# Mutating a nanobody against an EfeO-type cupredoxin-like protein

The starting design is a 117-residue nanobody that rests against strands and neighbouring loops of its target, an EfeO-type cupredoxin-like domain-containing protein from Ascidiaceihabitans.

Target sequence: MLRKIACLAAVAGAFISTPTYAAEHNILVLPTAYFPQTSYVSAGDTLEFANSSLETITVTSVDGEWTTGPLGPEQSATIVVTAGMSRDFIHEGVTDENGDPAVTGIIEFGSAPLK

Starting nanobody: QVQLQESGGGLVQAGGSLRLSCAASGSSVDFKFMGWYRQAPGKQRELVAVINDEDTEYADSVKGRFTISRDNAKNTVYLQMDSLRPEDTAVYYCNAYPSSSTSKLYWGQGTQVTVSS

The two are predicted to dock like this:
Amino acid sequence: MLRKIACLAAVAGAFISTPTYAAEHNILVLPTAYFPQTSYVSAGDTLEFANSSLETITVTSVDGEWTTGPLGPEQSATIVVTAGMSRDFIHEGVTDENGDPAVTGIIEFGSAPLK
Amino acid sequence: QVQLQESGGGLVQAGGSLRLSCAASGSSVDFKFMGWYRQAPGKQRELVAVINDEDTEYADSVKGRFTISRDNAKNTVYLQMDSLRPEDTAVYYCNAYPSSSTSKLYWGQGTQVTVSS
């Protein structure tokens, strides 16, 4: 005998959460900069690096934890944001006169400052 | 597919002004960013300016003389070029990164700008 127990299960199903899509953050890789330089993210988001220069550029975290690998002209790659990931990234092998990274970008967890 | 069409190039005297336009059309009209690049004869293509929803960035060689802007209602990006110099002579290309396509940069065909002394 099918009783009204199925109706109670349907009411409990009213709490089925809708899927929350991770945000995609696009970063243009320029010869001398990242645009934007700072991306404001949450864990589970993605960073998409698109190389708009004529050079092959590798984006790597300062500590080497993550990398896009080499990106040729017009190529792109995606990095998944994880909690605790290294937040400073550079053009690999590109240094200034002092031997410091010449081109830097930043990942910040949280919301962008109000303008 | 996004299709980009530049216009507004031409011949101008040094010290003059031009305004370039790049109209975008295709399956989506939302853009994550748009930009202007240029290639002079015998040189590599170089950045001129880029724009997203909040910010702009310029090459050092054009700061204070060129202004990038966009009109979302017309799906058009502009480059206002003032105080033009002969070294600004190049083919100018726009590009776009549309929100609704796979993560690819799209390029226009280019428009010639010639600055005579």

Numbering runs sequentially along each chain, without an antibody scheme. The nanobody's CDR1 loop meets target N26 and L28, CDR2 gathers around target F35, and CDR3 hydrogen-bonds to target E48. The framework joins in, touching target L30 and L54 and hydrogen-bonding to target S52 and E74.

All structures and binding changes here are computed, not measured in a lab. Each candidate is built on the running best and compared with it.

## Candidate 1: E57→L

What does leucine do in place of this CDR2 glutamate?

Prediction: E57→L is expected to improve binding, and it joins the running best. Both side chains lie against target F35. Leucine probably offers that aromatic ring a more suitable neighbour than a charged carboxylate, which prefers water.

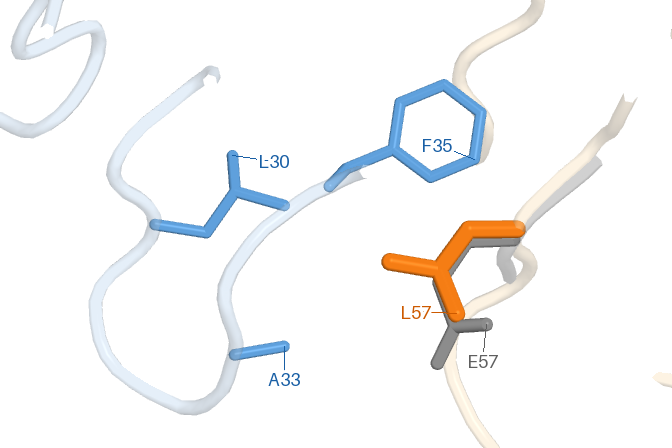
E57→L near target L30, A33 and F35, with the old side chain gray, the new one orange and target residues blue. These views use one predicted model apiece and draw its polar contacts as dashes; the text goes by what most predictions agree on, which may be fewer bonds.

## Candidate 2: F33→W, V50→M, L105→N

What comes of a mutation in each CDR?

Prediction: The trio destabilizes the modelled complex and is dropped. Binder W33 loses phenylalanine's contacts with target I27 and P36, while M50 keeps valine's partners. N105 adds a hydrogen bond to the backbone of target S52, but binder Y97 loses its bond to target E48. The larger ring at 33 may disturb the fit, though no mutation is tested alone.

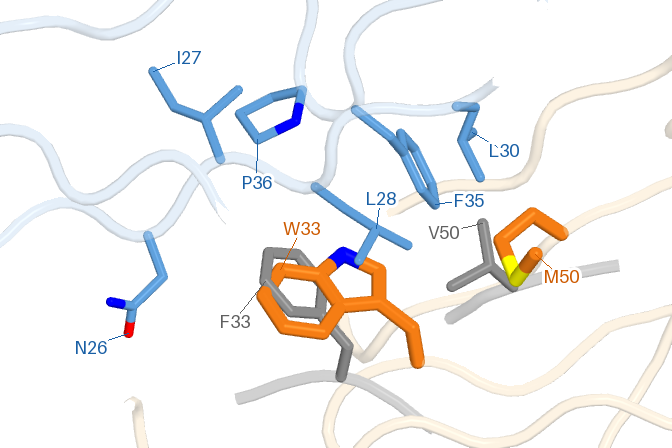
F33→W and V50→M with target N26, I27, L28, L30, F35 and P36.

## Candidate 3: L57→R, Y97→F

How do arginine in CDR2 and phenylalanine in CDR3 fare?

Prediction: Binding is predicted to suffer, so neither stays. R57 reaches target A33 as well as F35, but brings charge to a nonpolar patch. Lacking tyrosine's hydroxyl, F97 gives up the hydrogen bond to target E48, and it also leaves target N26. Either change could be responsible.

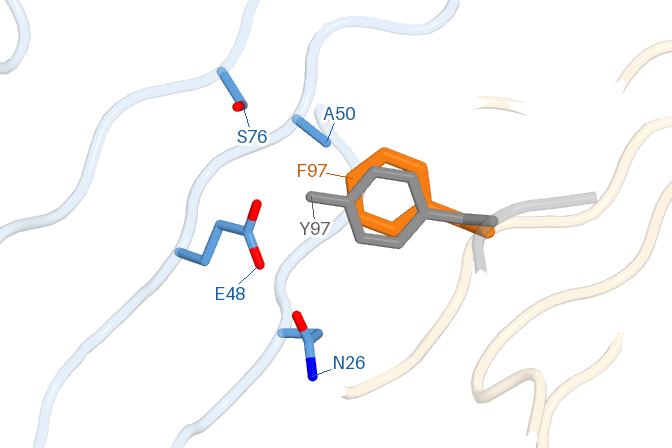
Y97→F with target N26, E48, A50 and S76.

## Candidate 4: N52→F

What if this CDR2 asparagine becomes aromatic?

Prediction: N52→F is computed to impair binding and is set aside. Old and new residues both touch target F35, so the contacts leave the decline unexplained.

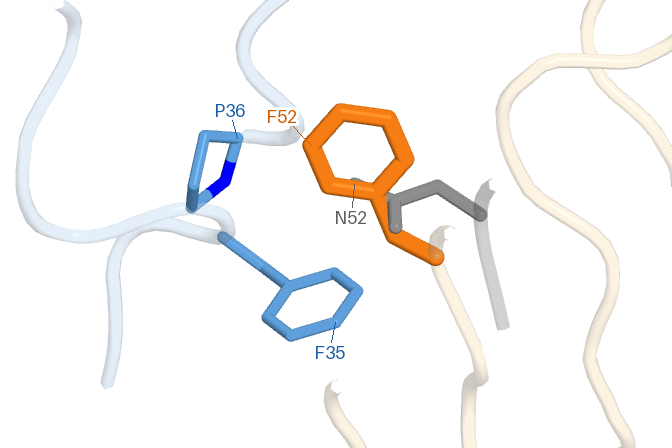
N52→F beside target F35 and P36.

## Candidate 5: D55→I, Y97→T

What follows from branched side chains in CDR2 and CDR3?

Prediction: The pair is expected to destabilize the complex severely and is discarded. I55 stays against target F35, as aspartate does. T97, however, only grazes target L28, abandoning tyrosine's contacts with target N26, E48 and A50, hydrogen bond included. CDR1 also loses contacts with target N26 and I27. Shortening residue 97 looks the likelier cause.

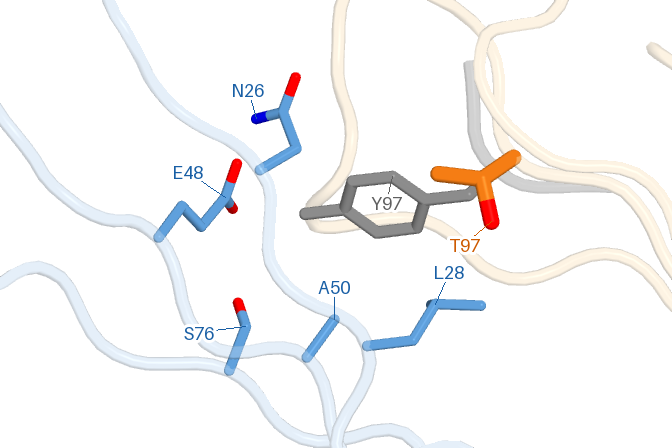
Y97→T with target N26, L28, E48, A50 and S76.

## Candidate 6: L57→D, S100→G

How does the design respond to aspartate in CDR2 and glycine in CDR3?

Prediction: Modelled binding is impaired, and the running best stands. D57 still meets target F35, while G100 loses serine's faint touch on target E24. Returning a carboxylate to the aromatic patch plausibly undoes the benefit of leucine.

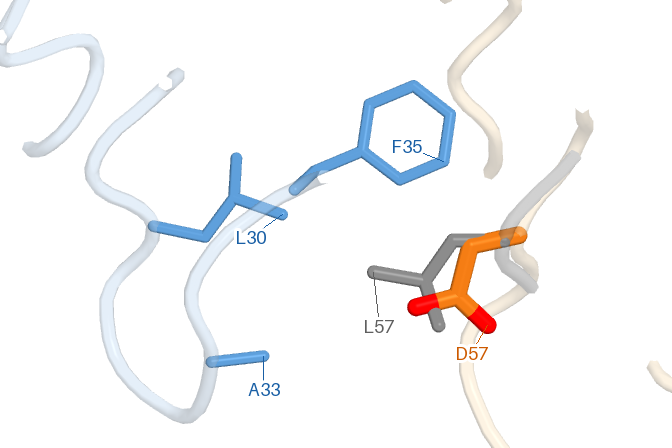
L57→D near target L30, A33 and F35.

## Candidate 7: N52→T

What does threonine do at position 52 of CDR2?

Prediction: N52→T greatly impairs computed binding, so asparagine stays. Contact with target F35 persists and does not explain so large a drop. Threonine branches close to the backbone, which might strain this loop, but that is conjecture.

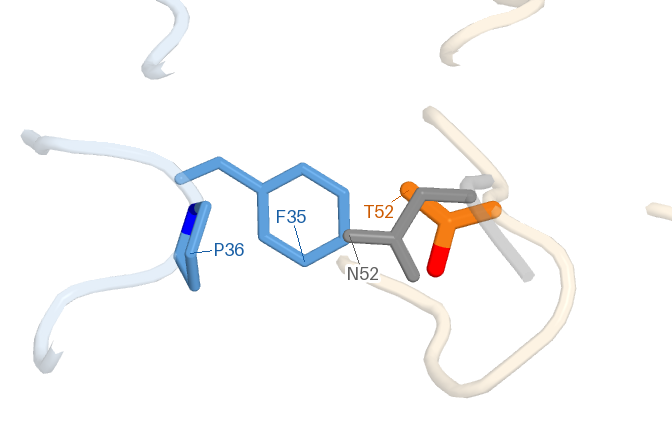
N52→T beside target F35 and P36.

## Candidate 8: K32→Y, T56→P

What happens with tyrosine in CDR1 and proline in CDR2?

Prediction: Expected binding is about the same, and neither mutation is kept. Binder position 32 lets go of target N26, position 56 loses its marginal contact with target F35, and binder D55 leaves that ring too. These contacts may be dispensable, or something may offset their loss.

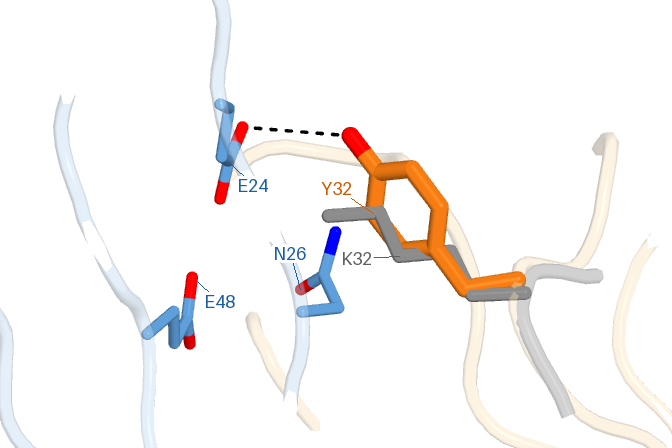
K32→Y with target E24, N26 and E48.

## Candidate 9: V50→I, D55→S, N95→W

How do two CDR2 mutations combine with tryptophan at the base of CDR3?

Prediction: Together they are predicted to destabilize the complex and are left behind. I50 adds target L30, S55 keeps target F35, and W95 settles against target L28. Binder Y37 gains a hydrogen bond to the backbone of target S52, while binder F33 loses target I27. The contacts offer no clear explanation, a reminder that touching more need not mean fitting better.

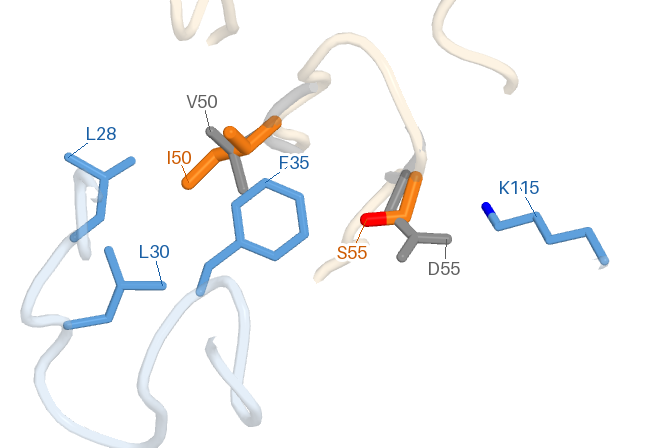
V50→I and D55→S with target L28, L30, F35 and K115.

## Candidate 10: K32→Y, L57→E, Y97→F

What results when these previously seen side chains come together?

Prediction: The combination impairs modelled binding and is not adopted. The nanobody shifts: Y32 leaves target N26, E57 lies against target L30, A33 and F35, and F97 trades target E48 for L28. The backbone at binder P98 and S99 now hydrogen-bonds to target N26, but binder W107 loses its bond to target E74. The new arrangement apparently fails to repay what it gives up.

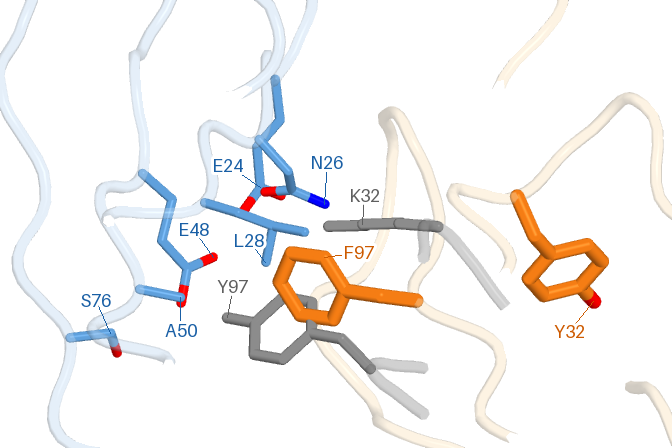
Y97→F and K32→Y with target E24, N26, L28, E48, A50 and S76.

## Candidate 11: N52→Y

How does tyrosine compare with asparagine in CDR2?

Prediction: N52→Y is expected to destabilize the complex and is rejected. Again the contact with target F35 survives and reveals little. With phenylalanine, threonine and tyrosine all disfavored, asparagine's particular shape and polarity may support the loop.

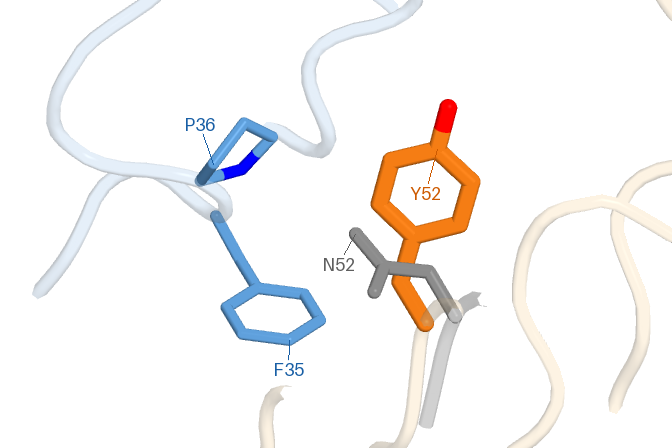
N52→Y beside target F35 and P36.

## Candidate 12: S28→N, L105→F

What do asparagine in CDR1 and phenylalanine in CDR3 bring?

Prediction: Computed binding improves greatly, and both mutations enter the running best. Binder residue 28 has no lasting target contact before or after. F105 keeps leucine's partners, target S52 and E74, and extends to target L28, A50 and N51. Its broad ring probably covers nonpolar surface that leucine misses, although S28→N may also contribute.

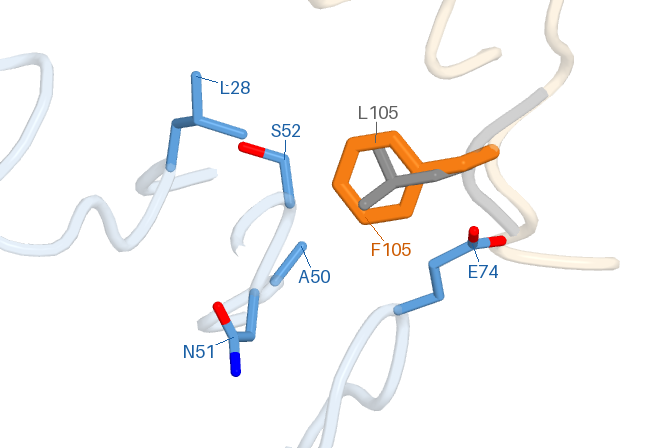
L105→F with target L28, A50, N51, S52 and E74.

## Candidate 13: T102→D

What does a negative charge do at this CDR3 position?

Prediction: T102→D leaves the modelled complex about as stable as before and is not retained. Neither side chain engages the target consistently, which probably explains the indifference.

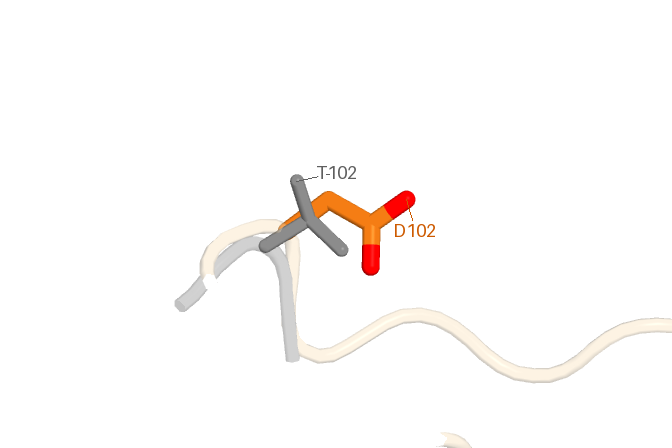
T102→D, with no target residue close enough to draw.

## Candidate 14: I51→Y, S103→P

What about tyrosine in CDR2 with proline in CDR3?

Prediction: Binding is predicted to be essentially unchanged, so the running best remains. Binder residue 51 only brushes target F35 either way. P103 exchanges serine's hydrogen bond to target E48 for light contact with target E48 and S76, suggesting that this bond is not essential.

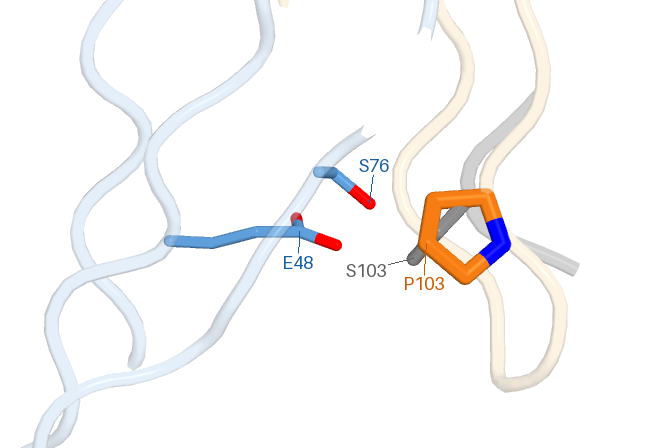
S103→P near target E48 and S76.

## Candidate 15: Y97→K, S99→E, F105→M

How does CDR3 take to two charges and a methionine?

Prediction: These mutations are computed to destabilize the complex, and none is kept. K97 forms a salt bridge with target E48 but leaves target A50. E99 loses a glancing contact with target E24, and M105 no longer reaches target L28 or E74. The salt bridge seemingly cannot make up for the lost aromatic packing.

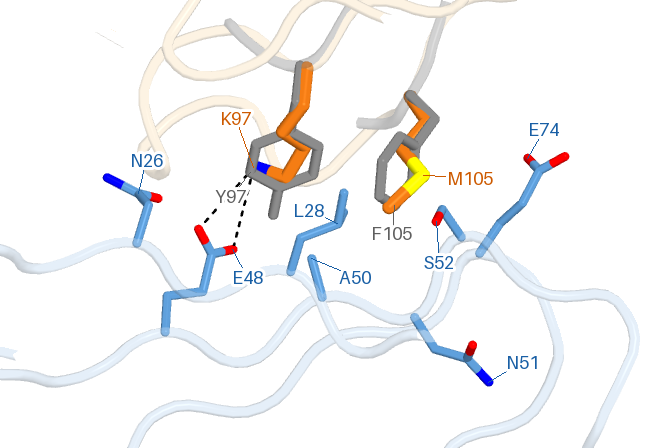
F105→M and Y97→K with target N26, L28, E48, A50, N51, S52 and E74.

## Candidate 16: F33→Y, T56→H, L57→I

What is the effect of an added CDR1 hydroxyl alongside two CDR2 mutations?

Prediction: Expected binding is sharply impaired, and the set is dropped. Y33 hydrogen-bonds to the backbone of target N26 and F35 but loses target I27. H56 stays peripheral, and I57 adds target L30. Burying a hydroxyl may cost more than its bonds return, but the contacts do not single out a cause.

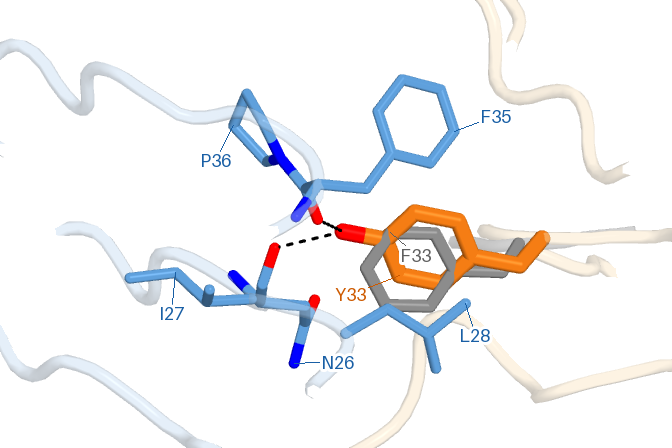
F33→Y with target N26, I27, L28, F35 and P36.

## Candidate 17: T56→A, S99→G, S103→P

Where does alanine in CDR2 lead when paired with glycine and proline in CDR3?

Prediction: The trio is predicted to stabilize the complex and becomes the running best. A56 still skims target F35, G99 lightly touches target E24, N26 and E48, and P103 again forgoes serine's bond to target E48. Unmutated binder S100 gains a backbone hydrogen bond to target E24 and rests against target E48. Flexible glycine and rigid proline may reshape the loop to bring S100 closer, though the credit belongs to the set.

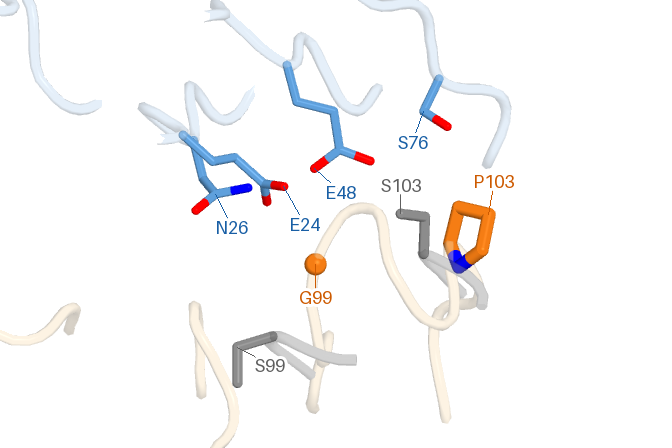
S103→P and S99→G with target E24, N26, E48 and S76.

## Candidate 18: Y97→W, G99→N

What happens when two CDR3 residues grow larger?

Prediction: The pair impairs computed binding and is not carried forward. W97 lies against target N26, E48 and A50 but lacks tyrosine's hydrogen bond to E48, while N99 loses glycine's light contacts. The missing bond or a changed loop shape could account for the result.

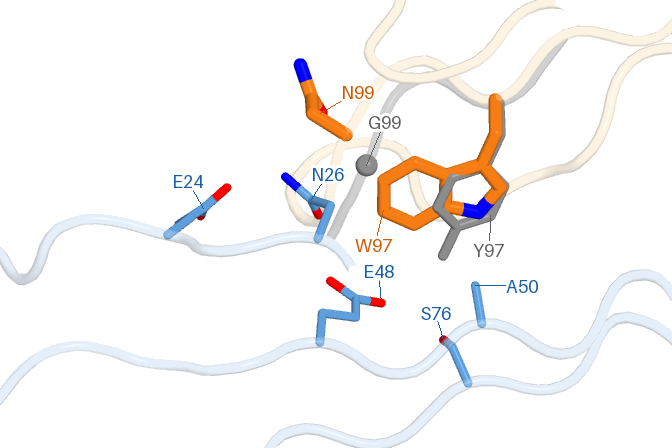
Y97→W and G99→N with target E24, N26, E48, A50 and S76.

## The final design

The overall best is candidate 17, carrying S28→N, T56→A, E57→L, S99→G, S103→P and L105→F. Its interface is modelled with confidence, and it is predicted to bind far better than the starting nanobody.

Final sequence: QVQLQESGGGLVQAGGSLRLSCAASGSNVDFKFMGWYRQAPGKQRELVAVINDEDALYADSVKGRFTISRDNAKNTVYLQMDSLRPEDTAVYYCNAYPGSSTPKFYWGQGTQVTVSS

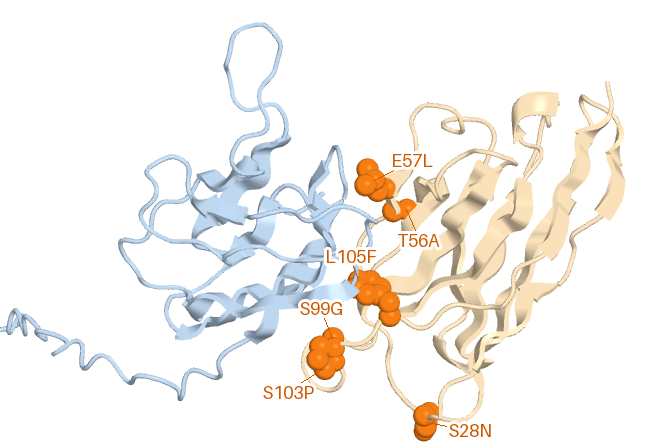
The final complex, with the target pale blue, the binder pale orange and side chains that differ from the start as orange spheres.

## What this target wants from a binder

The predictions favor aromatic side chains over the target's strands. Phenylalanine at binder 105 spans target L28, A50 to S52, and E74. Tyrosine at binder 97 combines packing on target A50 with a hydrogen bond to target E48, and phenylalanine at binder 33 covers target N26 to L28 and F35. Every candidate replacing Y97 or F33 fares worse, though always with other mutations present.

Around target F35, the predictions prefer leucine to glutamate at binder 57, and candidates that restore a charge there decline. Yet hydrophobicity is no general recipe: binder 52 favors asparagine over phenylalanine, tyrosine and especially threonine.

Near target E24 and E48, the favored CDR3 has glycine at 99 and proline at 103, with S100 supplying hydrogen bonds. Framework Y37, Q44, R45, L47 and W107 complete the modelled interface, although their alternatives are untested.

The predictions argue against shrinking residue 97, enlarging residue 33, charging residue 57, or giving up aromatic packing merely to gain a hydrogen bond or salt bridge.